Client: The binder covers a helical face, with neighbouring strands and an acidic loop, on a Roadblock/LAMTOR2 domain-containing protein from Myxococcota.

Target: MTDRRAARTAEADRGPAPRGMSPFGAILRRAVHATPGAIGGAFADDQGEMIDGFTTRDPHDWALLTAHYGIVLSQLHAAFGTWHFGGPEYFIAQHAVLDVVVHAVDGGYYALLAVSEPAPLGHALRSLRRAARELHQEML

Starting antibody Fv: VH: QVQLVQSGAEVKKPGASVKVSCKAFGYTLNLKSIHWVRQAPGQGLEWVGWINPKPNATNYAQKFQGRVTMTRDTSISTAYMELSRLRSDDTAVYYCARLKFGPSPPPDSGYWGQGTMVTVSS VL: DIQMTQSPSSVSASVGDRVTIACRASQSISIVLNWYQQRPGKAPQLLIYAASNLFSGVPSRFSGSGSGTDFTLTINSLQPEDFATYYCQQDLMPPYTFGGGTKLEIK

Predicted complex (target, then binder):
């Protein structure tokens, strides 16, 4: 069977950004909508401060989750900032009722996706990696 | 050492606009957010909004939506707040600040500009 | 929006006293609360971040506690330079609202 290669348009799953949404929020929204089970995404600076986010869930619950992840990212960045093998490119944290995938964004930043069960983590990582490249490009 | 220096006091008539500047010294403005907070005479602190210069994202308090515009010029490390259709109850000191966004403040958080008095009188 | 309610609105105390100021959030903010000091005629200054951590250069007589919705700022052994207005602020989500302030007056 020959490769059916779906000439995909990278734009097939993009809808117009909601009014008032930043370009970073739009990138995160596309990543969430492209990832089965994803409930939100966030973009953080090198000190764990959230720059922007998108969620399909209650905004208050999302803010609590990202605030705790801000602590994690700040500590992790400090611990590995001078490590000669570099900081982590990505990591996965599985929690009782959701999973979080985190990926570095060039320039010392981070992006994350939160995924509810079932958690197709390989897909989530691929979507997040694409979003990380788009976030970096938007920063330039 | 981080320092935020604001433009001087302004006196305006109702219906006019004002643009306050906030110049950062001792760090690069282009990667960090700037908050704007105002304080009417004898009153408490009121959050107006913030701008994240590098991502060029803004967020304004509902009260100011449609009247405030926050911008920046990273080449001179300066943030701006413009408030239009001024009313007498917009009379206040306007501060720019590097405020903390979560549980771990960066070393350059917690610094405030000296404030800019904006007086709106007919 | 998350409303922040401070109490009392003012307090008079003597040098050496212990003073406690309360701040309540309308919704849980975990530990994401800041305290600021504003001396007359000056810009506010950060005292405490993340509910309980002293900012650089802040005297140890200041302490903060609380999580969720109820927070306190405590000044042990009040000094003359502590005469100021104190504000809490939630730092969880915009709008990043402040409490109404507590004016501390020295008897």
């Amino acid at each position: 069977m020959t490769d059916r290669r779906a000439a995909r348009t990278a734009e097939a799953d993009r809808g117009p950004a909601p009014r008032g949404m930043s370009p970073f929020g739009a990138i995160l929204r596309r990543a969430v909508h492209a990832t089965p089970g994803a409930i939100g995404g966030a973009f953080a600076d090198d000190q764990g401060e959230m720059i922007d986010g998108f969620t399909t869930r209650d905004p208050h619950d999302w803010a609590l989750l990202t605030a705790h992840y801000g602590i994690v990212l700040s500590q992790l960045h400090a611990a590995f900032g001078t490590w000669h093998f570099g900081g982590p490119e990505y990591f996965i944290a599985q929690h009782a009722v959701l999973d979080v995938v985190v990926h570095a964004v060039d320039g010392g930043y981070y992006a994350l996706l939160a995924v509810s069960e079932p958690a197709p983590l390989g897909h989530a990582l691929r979507s997040l990696r694409r979003a990380a490249r788009e976030l970096h490009q938007e920063m330039l | 050492q981080v320092q935020l220096v604001q433009s001087g006091a302004e006196v305006k008539k109702p219906g006019a606009s004002v643009k306050v500047s906030c110049k950062a010294f001792g760090y690069t403005l282009n990667l960090k957010s700037i908050h704007w907070v105002r304080q009417a005479p004898g009153q408490g602190l009121e959050w107006v909004g913030w701008i994240n210069p590098k991502p060029n994202a803004t967020n304004y308090a509902q009260k100011f939506q449609g009247r405030v515009t926050m911008t920046r010029d990273t080449s001179i490390s300066t943030a701006y707040m413009e408030l239009s259709r001024l009313r007498s109850d917009d009379t206040a000191v306007y501060y720019c600040a590097r405020l903390k966004f979560g549980p771990s403040p960066p070393p350059d958080s917690g610094y405030w500009g000296q404030g800019t008095m904006v007086t709106v009188s007919s | 929006d998350i409303q922040m309610t401070q109490s009392p609105s003012s307090v008079s105390a003597s040098v050496g006293d212990r003073v406690t100021i309360a701040c309540r959030a309308s919704q849980s903010i975990s530990i994401v609360l800041n305290w600021y000091q504003q001396r007359p005629g000056k810009a506010p200054q950060l005292l405490i971040y993340a509910a309980s951590n002293l900012f650089s250069g802040v005297p140890s007589r200041f302490s903060g506690s609380g999580s969720g919705t109820d927070f306190t700022l405590t000044i042990n052994s009040l000094q003359p330079e502590d005469f100021a207005t104190y504000y809490c602020q939630q730092d969880l989500m915009p709008p990043y609202t402040f409490g109404g302030g507590t004016k501390l007056e020295i008897k």

Consultant: Structures and binding changes alike come from computed predictions of each variant's interface, not measurements. HC and LC mark the binder's heavy and light chains, each numbered sequentially; unmarked residues are the target's. Each round builds on, and is compared with, the best design so far: the incumbent.

Client: HC Asp108 has no steady contact, while LC Met93 rests on Pro59, His60 and Ala63. Summarise the consequence of HC D108Q/LC M93K.

Consultant: Greatly reduced predicted binding, with no reliable pose. Burying lysine's charge may be costly, though either mutation could be responsible.

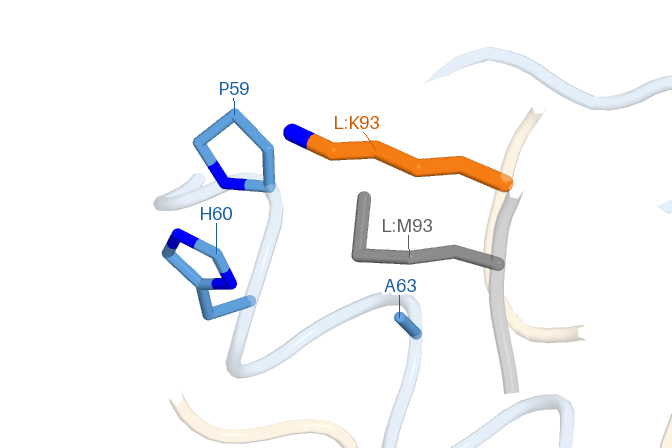
LC M93K beside Pro59, His60 and Ala63, with the old side chain gray, the new orange and target residues blue. Dashes in these pictures mark polar contacts in a single prediction; the description keeps to bonds found in a majority of the models.

Client: HC Ser104 grazes Gln47 and Ser74; LC Ser30 grazes Leu64 and His68. Would HC S104Y/LC S30H mature affinity?

Consultant: No, predicted affinity erodes. The tyrosine meets Gln75 and the histidine hydrogen-bonds to His68, but the binder shifts, perhaps fitting less well overall.

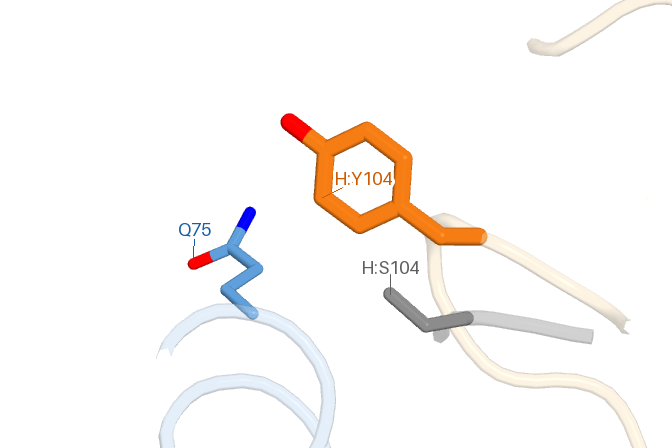
HC S104Y near Gln75, with the old binder overlaid on the new pose.

Client: HC Lys54 hydrogen-bonds to Met139's backbone; LC Leu92 lies against Ala63 and Leu64. Does HC K54F/LC L92W leave affinity intact?

Consultant: No, modelled affinity drops sharply, and no dependable pose emerges. Either aromatic ring may be too bulky for its site.

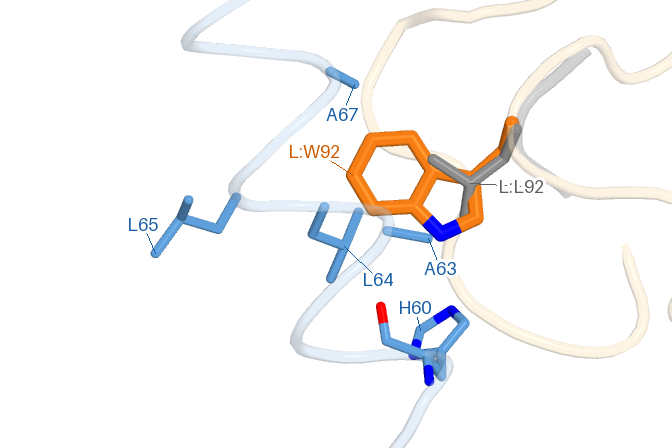
LC L92W overlaid on the earlier pose, beside His60, Ala63 and Leu64.

Client: HC Lys32 salt-bridges Asp45 and Asp46 and hydrogen-bonds to Gln47; LC Ser30 skims Leu64 and His68. What follows from HC K32S/LC S30T?

Consultant: Essentially unaltered predicted binding, so the incumbent stays. The lysine's contacts vanish, threonine only grazes Leu64 and HC Phe101 leaves Glu49, but a shift brings HC Pro103 against Ser74, possibly compensating.

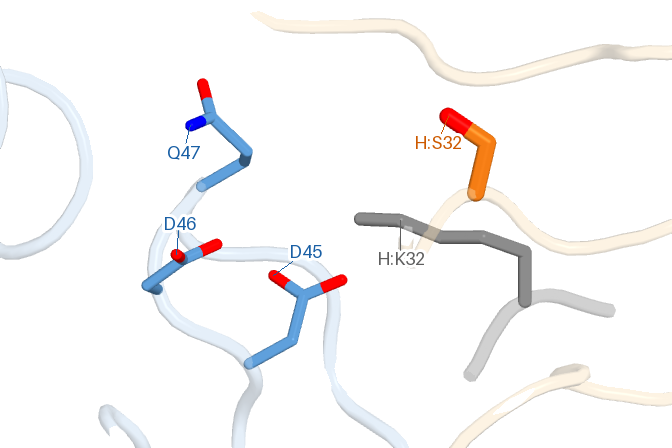
HC K32S beside Asp45, Asp46 and Gln47.

Client: HC Pro103 sits on Ile71, and LC Leu92 on Ala63 and Leu64. Is HC P103L/LC L92F affinity-maturing?

Consultant: No, it erodes computed affinity. Both positions keep their partners, phenylalanine adds His60 and HC Trp50 reaches Ile51, so the contacts don't explain the loss.

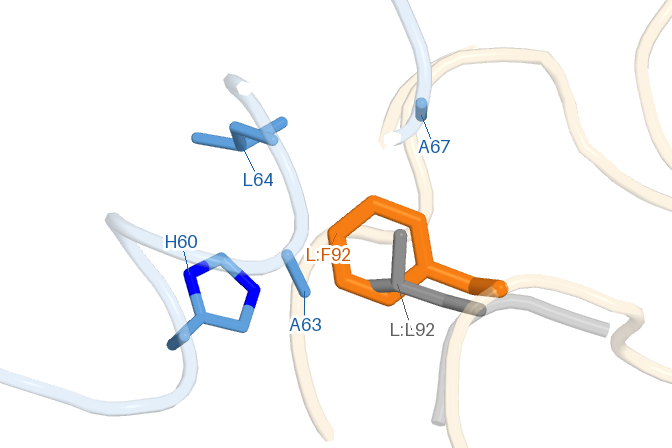
LC L92F with His60, Ala63, Leu64 and Ala67.

Client: HC Leu31 brushes Tyr109, as LC Ser30 does Leu64 and His68. Does affinity survive HC L31H/LC S30E?

Consultant: Yes, predicted affinity is about level, and the incumbent stays. The histidine hydrogen-bonds to Tyr109 and the glutamate to His68, but the pose moves and HC Pro106 loses Gln47, perhaps cancelling the gains.

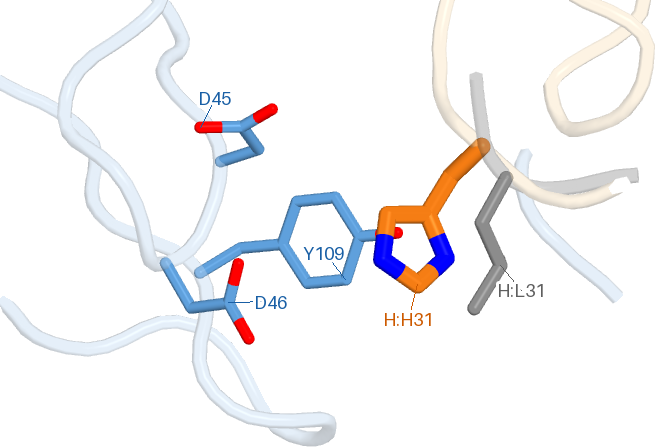
HC L31H with Asp45, Asp46 and Tyr109.

Client: Sum up HC K54V/S104Y, replacing the lysine on Met139 and the serine near Gln47 and Ser74.

Consultant: Much the same modelled binding. In a shifted pose, valine meets Phe24 and tyrosine only skims Gln47, Ser74 and Ala78. The lysine's bond to Met139 appears dispensable.

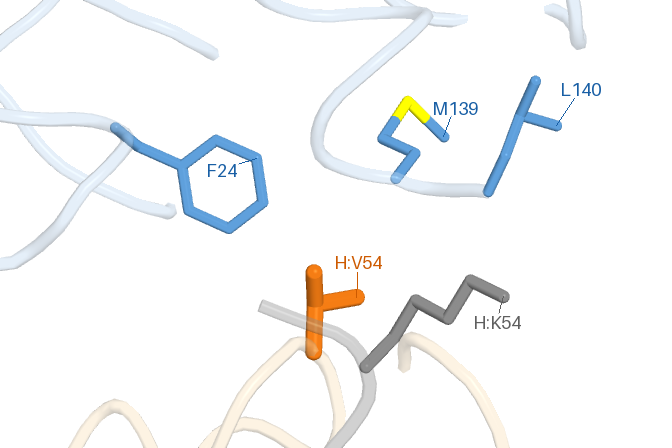
HC K54V near Phe24, Met139 and Leu140.

Client: LC Leu92 and LC Met93 together cover Pro59, His60, Ala63 and Leu64. Would LC L92Q/M93S count as maturation?

Consultant: No, expected affinity erodes severely, without a trustworthy pose. Polar side chains probably suit this largely nonpolar helical patch poorly.

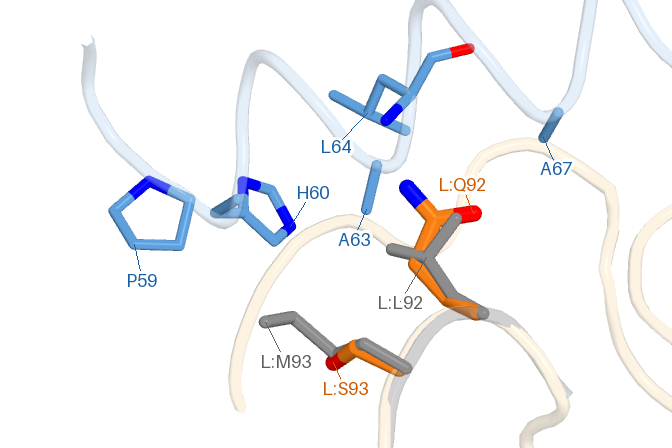
LC L92Q/M93S overlaid on the earlier pose, beside Pro59, His60, Ala63 and Leu64.

Client: HC Phe101 leans on Glu49, and HC Pro103 on Ile71. Does HC F101E/P103N preserve affinity?

Consultant: No, predicted affinity drops. Asparagine bonds to Ala67's backbone and HC Ser104 to Gln47's, but the new glutamate sits beside Glu49, and HC Lys32 loses its Asp46 bridge. Repulsion between like charges is a plausible cause.

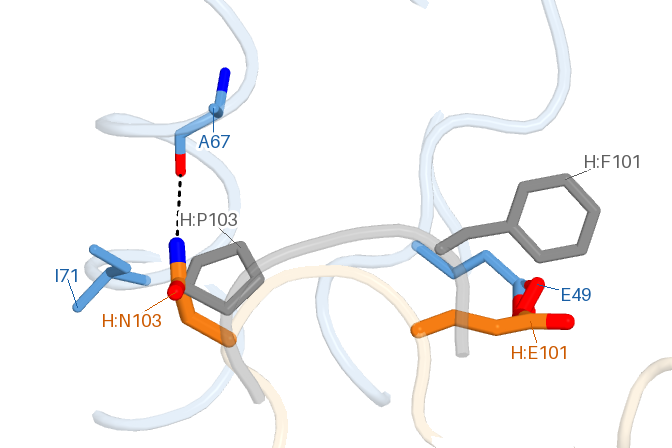
HC F101E/P103N with Glu49, Ala67 and Ile71.

Client: HC Leu31 lightly touches Tyr109, and LC Ser30 Leu64 and His68. What is the consequence of HC L31Y/LC S30R?

Consultant: Much weaker computed binding, with no settled pose to inspect. Both sites tolerated other replacements, so these larger side chains may crowd the interface.

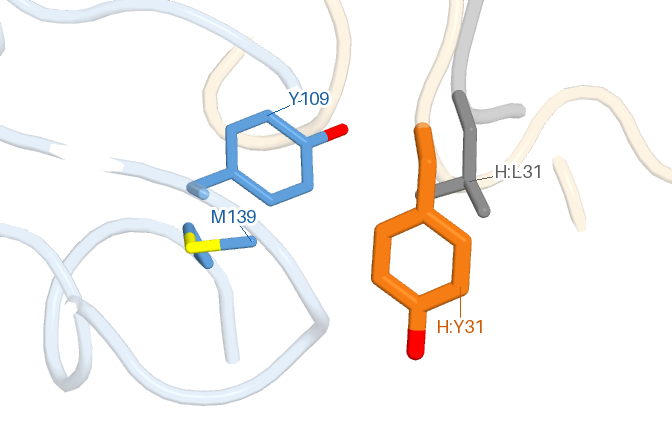
HC L31Y near Tyr109 and Met139.

Client: HC Ser104 skims Gln47 and Ser74; HC Pro107 has no stable partner. Does HC S104N/P107L mature affinity?

Consultant: No, predicted affinity stays flat. The pose shifts, asparagine hydrogen-bonds to Gln47's backbone and leucine finds no steady contact. The bond may merely repay the cost of displacing water.

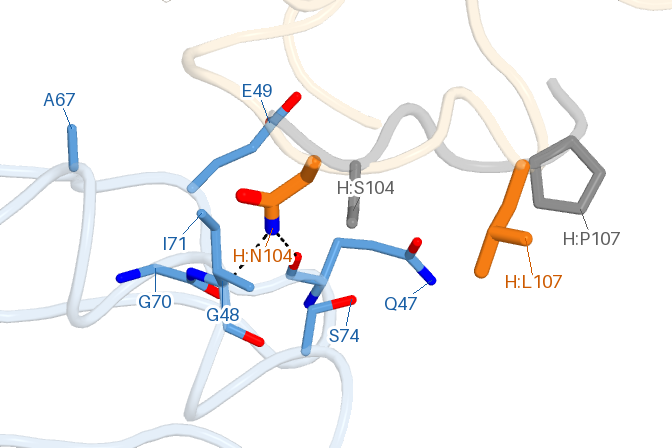
HC S104N/P107L near Gln47, Ile71 and Ser74, with the old binder overlaid on the new pose.

Client: HC S104M/LC L92K replaces that same serine and the leucine on Ala63 and Leu64. Is affinity left intact?

Consultant: No, modelled affinity plunges and the pose is uncertain. A charge against that nonpolar patch is the likelier culprit, though methionine isn't cleared. The starting design remains the incumbent.

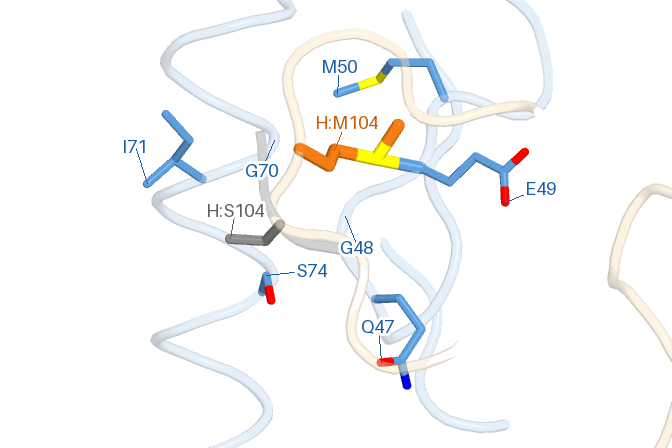
HC S104M beside Gln47, Glu49, Ile71 and Ser74.

Client: HC Asn52 grazes Ile51; LC Asp91 makes no lasting contact. Summarise HC N52R/LC D91V.

Consultant: Enhanced predicted binding, making this the incumbent. Arginine lies against Ile51 and hydrogen-bonds to its backbone, and its charge may suit the nearby acidic loop. Valine makes no steady contact but could help indirectly.

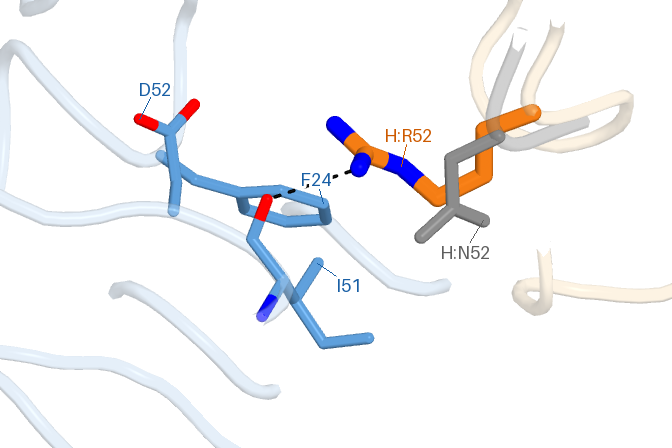
HC N52R with the target's Phe24, Ile51 and Asp52.

Client: HC Pro106 rests on Gln47; LC Val32 brushes Ala67. Would HC P106D/LC V32L be affinity-maturing?

Consultant: Yes, computed affinity matures, and both mutations carry forward. The new residues only graze those same partners. Elsewhere, HC Arg52 reaches Asp45, HC Ser104 hydrogen-bonds to Ser74, and Tyr109 trades HC Leu31 for HC Lys54, suggesting an indirect benefit.

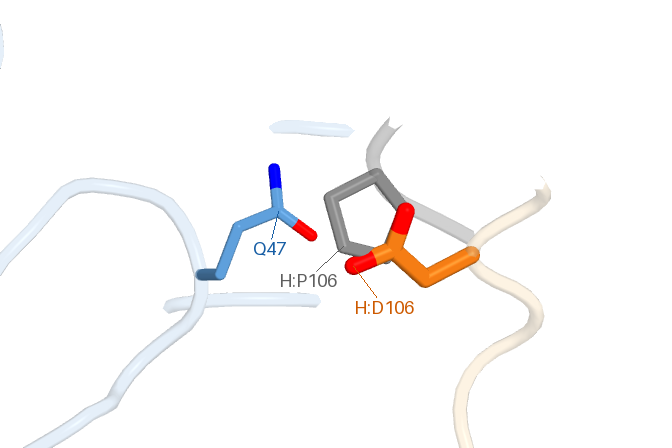
HC P106D beside Gln47.

Client: HC Leu29 has no steady partner; HC Pro55 now nestles among Phe24, Phe43, Ile51, Tyr109 and Met139. Does HC L29S/P55L leave affinity unchanged?

Consultant: No, predicted affinity actually increases, giving a new incumbent. Leucine keeps those partners except Phe43 and may fill the hydrophobic patch better, though the serine, without steady contacts, could contribute. HC His35 hydrogen-bonds to Glu49 and HC Arg52 to Tyr109, which HC Lys54 releases.

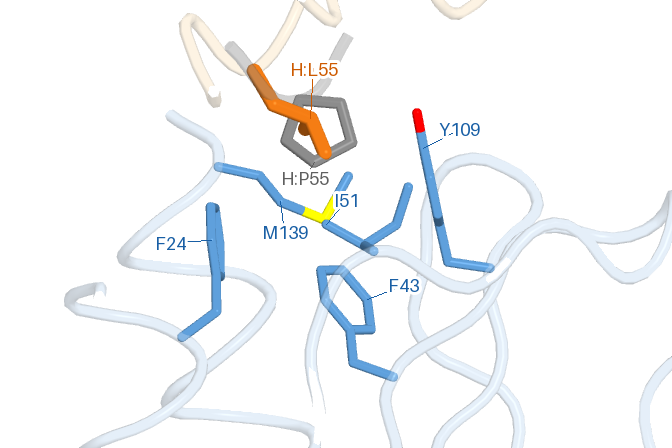
HC P55L among Phe24, Phe43, Ile51, Tyr109 and Met139.

Client: HC Ser104 hydrogen-bonds to Ser74, and HC Asp106 now lies against Gln47. What results from HC S104T/D106N?

Consultant: Roughly unaltered expected binding, so neither is kept. Threonine retains the Ser74 bond and asparagine bonds to Gln47, perhaps offset by HC Ala57 leaving Phe24 and LC Ile31 leaving Ile71.

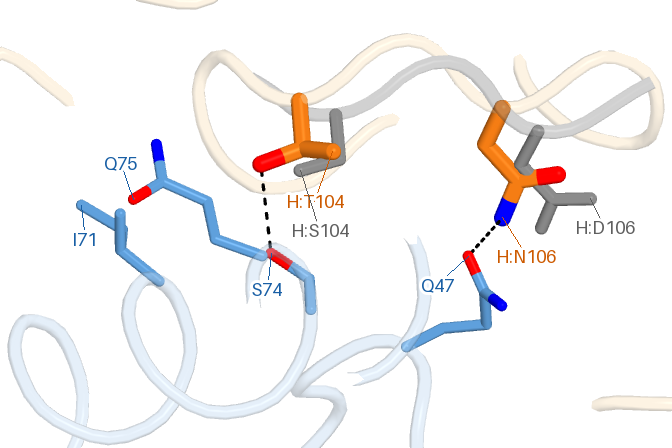
HC S104T/D106N with Gln47, Ile71, Ser74 and Gln75.

Client: HC Ser33 hydrogen-bonds to Glu49; HC Pro103 sits on Ile71. Does HC S33R/P103V mature affinity?

Consultant: No, predicted affinity erodes. Arginine salt-bridges Glu49, while valine keeps Ile71 and adds a backbone bond to Gln47. The pose shifts: HC Lys32 swaps Asp46 for Asp45 and HC Leu31 gains Phe24 and Tyr109, but HC His35 loses Glu49 and HC Trp50 loses Ile51. Those losses may outweigh the gains.

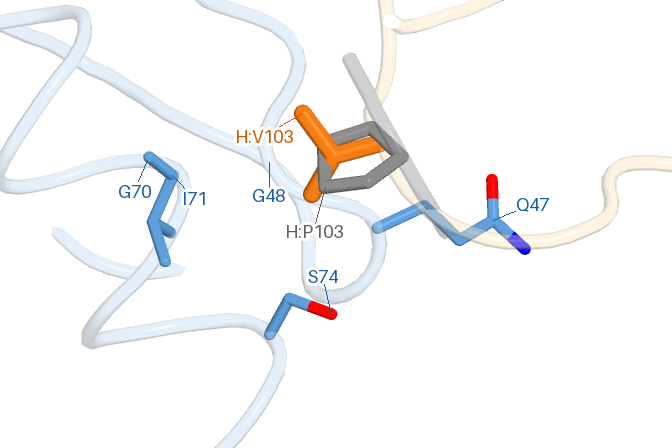
HC P103V near Gln47, Ile71 and Ser74, with the old binder overlaid on the new pose.

Client: Which design comes out best overall?

Consultant: The one carrying HC L29S/N52R/P55L/P106D and LC V32L/D91V, predicted to bind far better than the start, with a confidently modelled interface.

Final design: VH: QVQLVQSGAEVKKPGASVKVSCKAFGYTSNLKSIHWVRQAPGQGLEWVGWIRPKLNATNYAQKFQGRVTMTRDTSISTAYMELSRLRSDDTAVYYCARLKFGPSPDPDSGYWGQGTMVTVSS VL: DIQMTQSPSSVSASVGDRVTIACRASQSISILLNWYQQRPGKAPQLLIYAASNLFSGVPSRFSGSGSGTDFTLTINSLQPEDFATYYCQQVLMPPYTFGGGTKLEIK

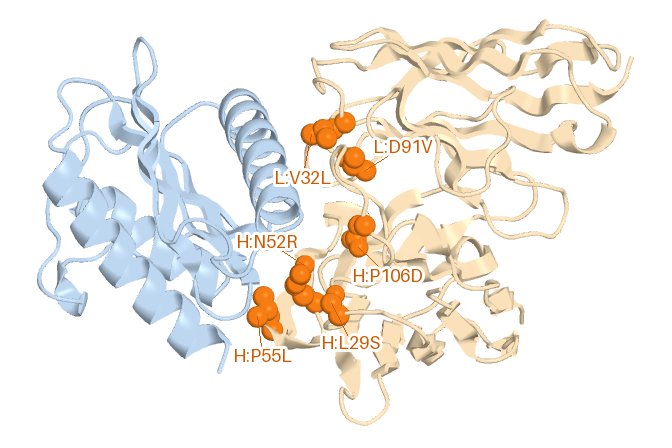
The final complex, with the target pale blue, the binder pale orange and side chains that differ from the start as orange spheres.

Client: What does this target want from a binder?

Consultant: The predictions favor two nonpolar anchors: LC Leu92 and LC Met93 on the helix around Ala63, and HC Leu55 among Phe24, Ile51, Tyr109 and Met139. Between them, they favor positive charge and hydrogen-bond donors, with HC Arg52 bridging Asp45 and Glu49, and HC Ser33 and HC His35 bonding to Glu49. HC Lys32 pairs with Asp46 but looks replaceable. Proline at HC 103 suits Ile71, and a small hydroxyl side chain at HC 104 suits Ser74.

They disfavor aromatic, polar or charged replacements at LC 92, polar or charged ones at LC 93, an acid facing Glu49, and losing HC Pro103. Since mutations came in pairs, each preference is an inference, and extra contacts alone often bring no predicted gain.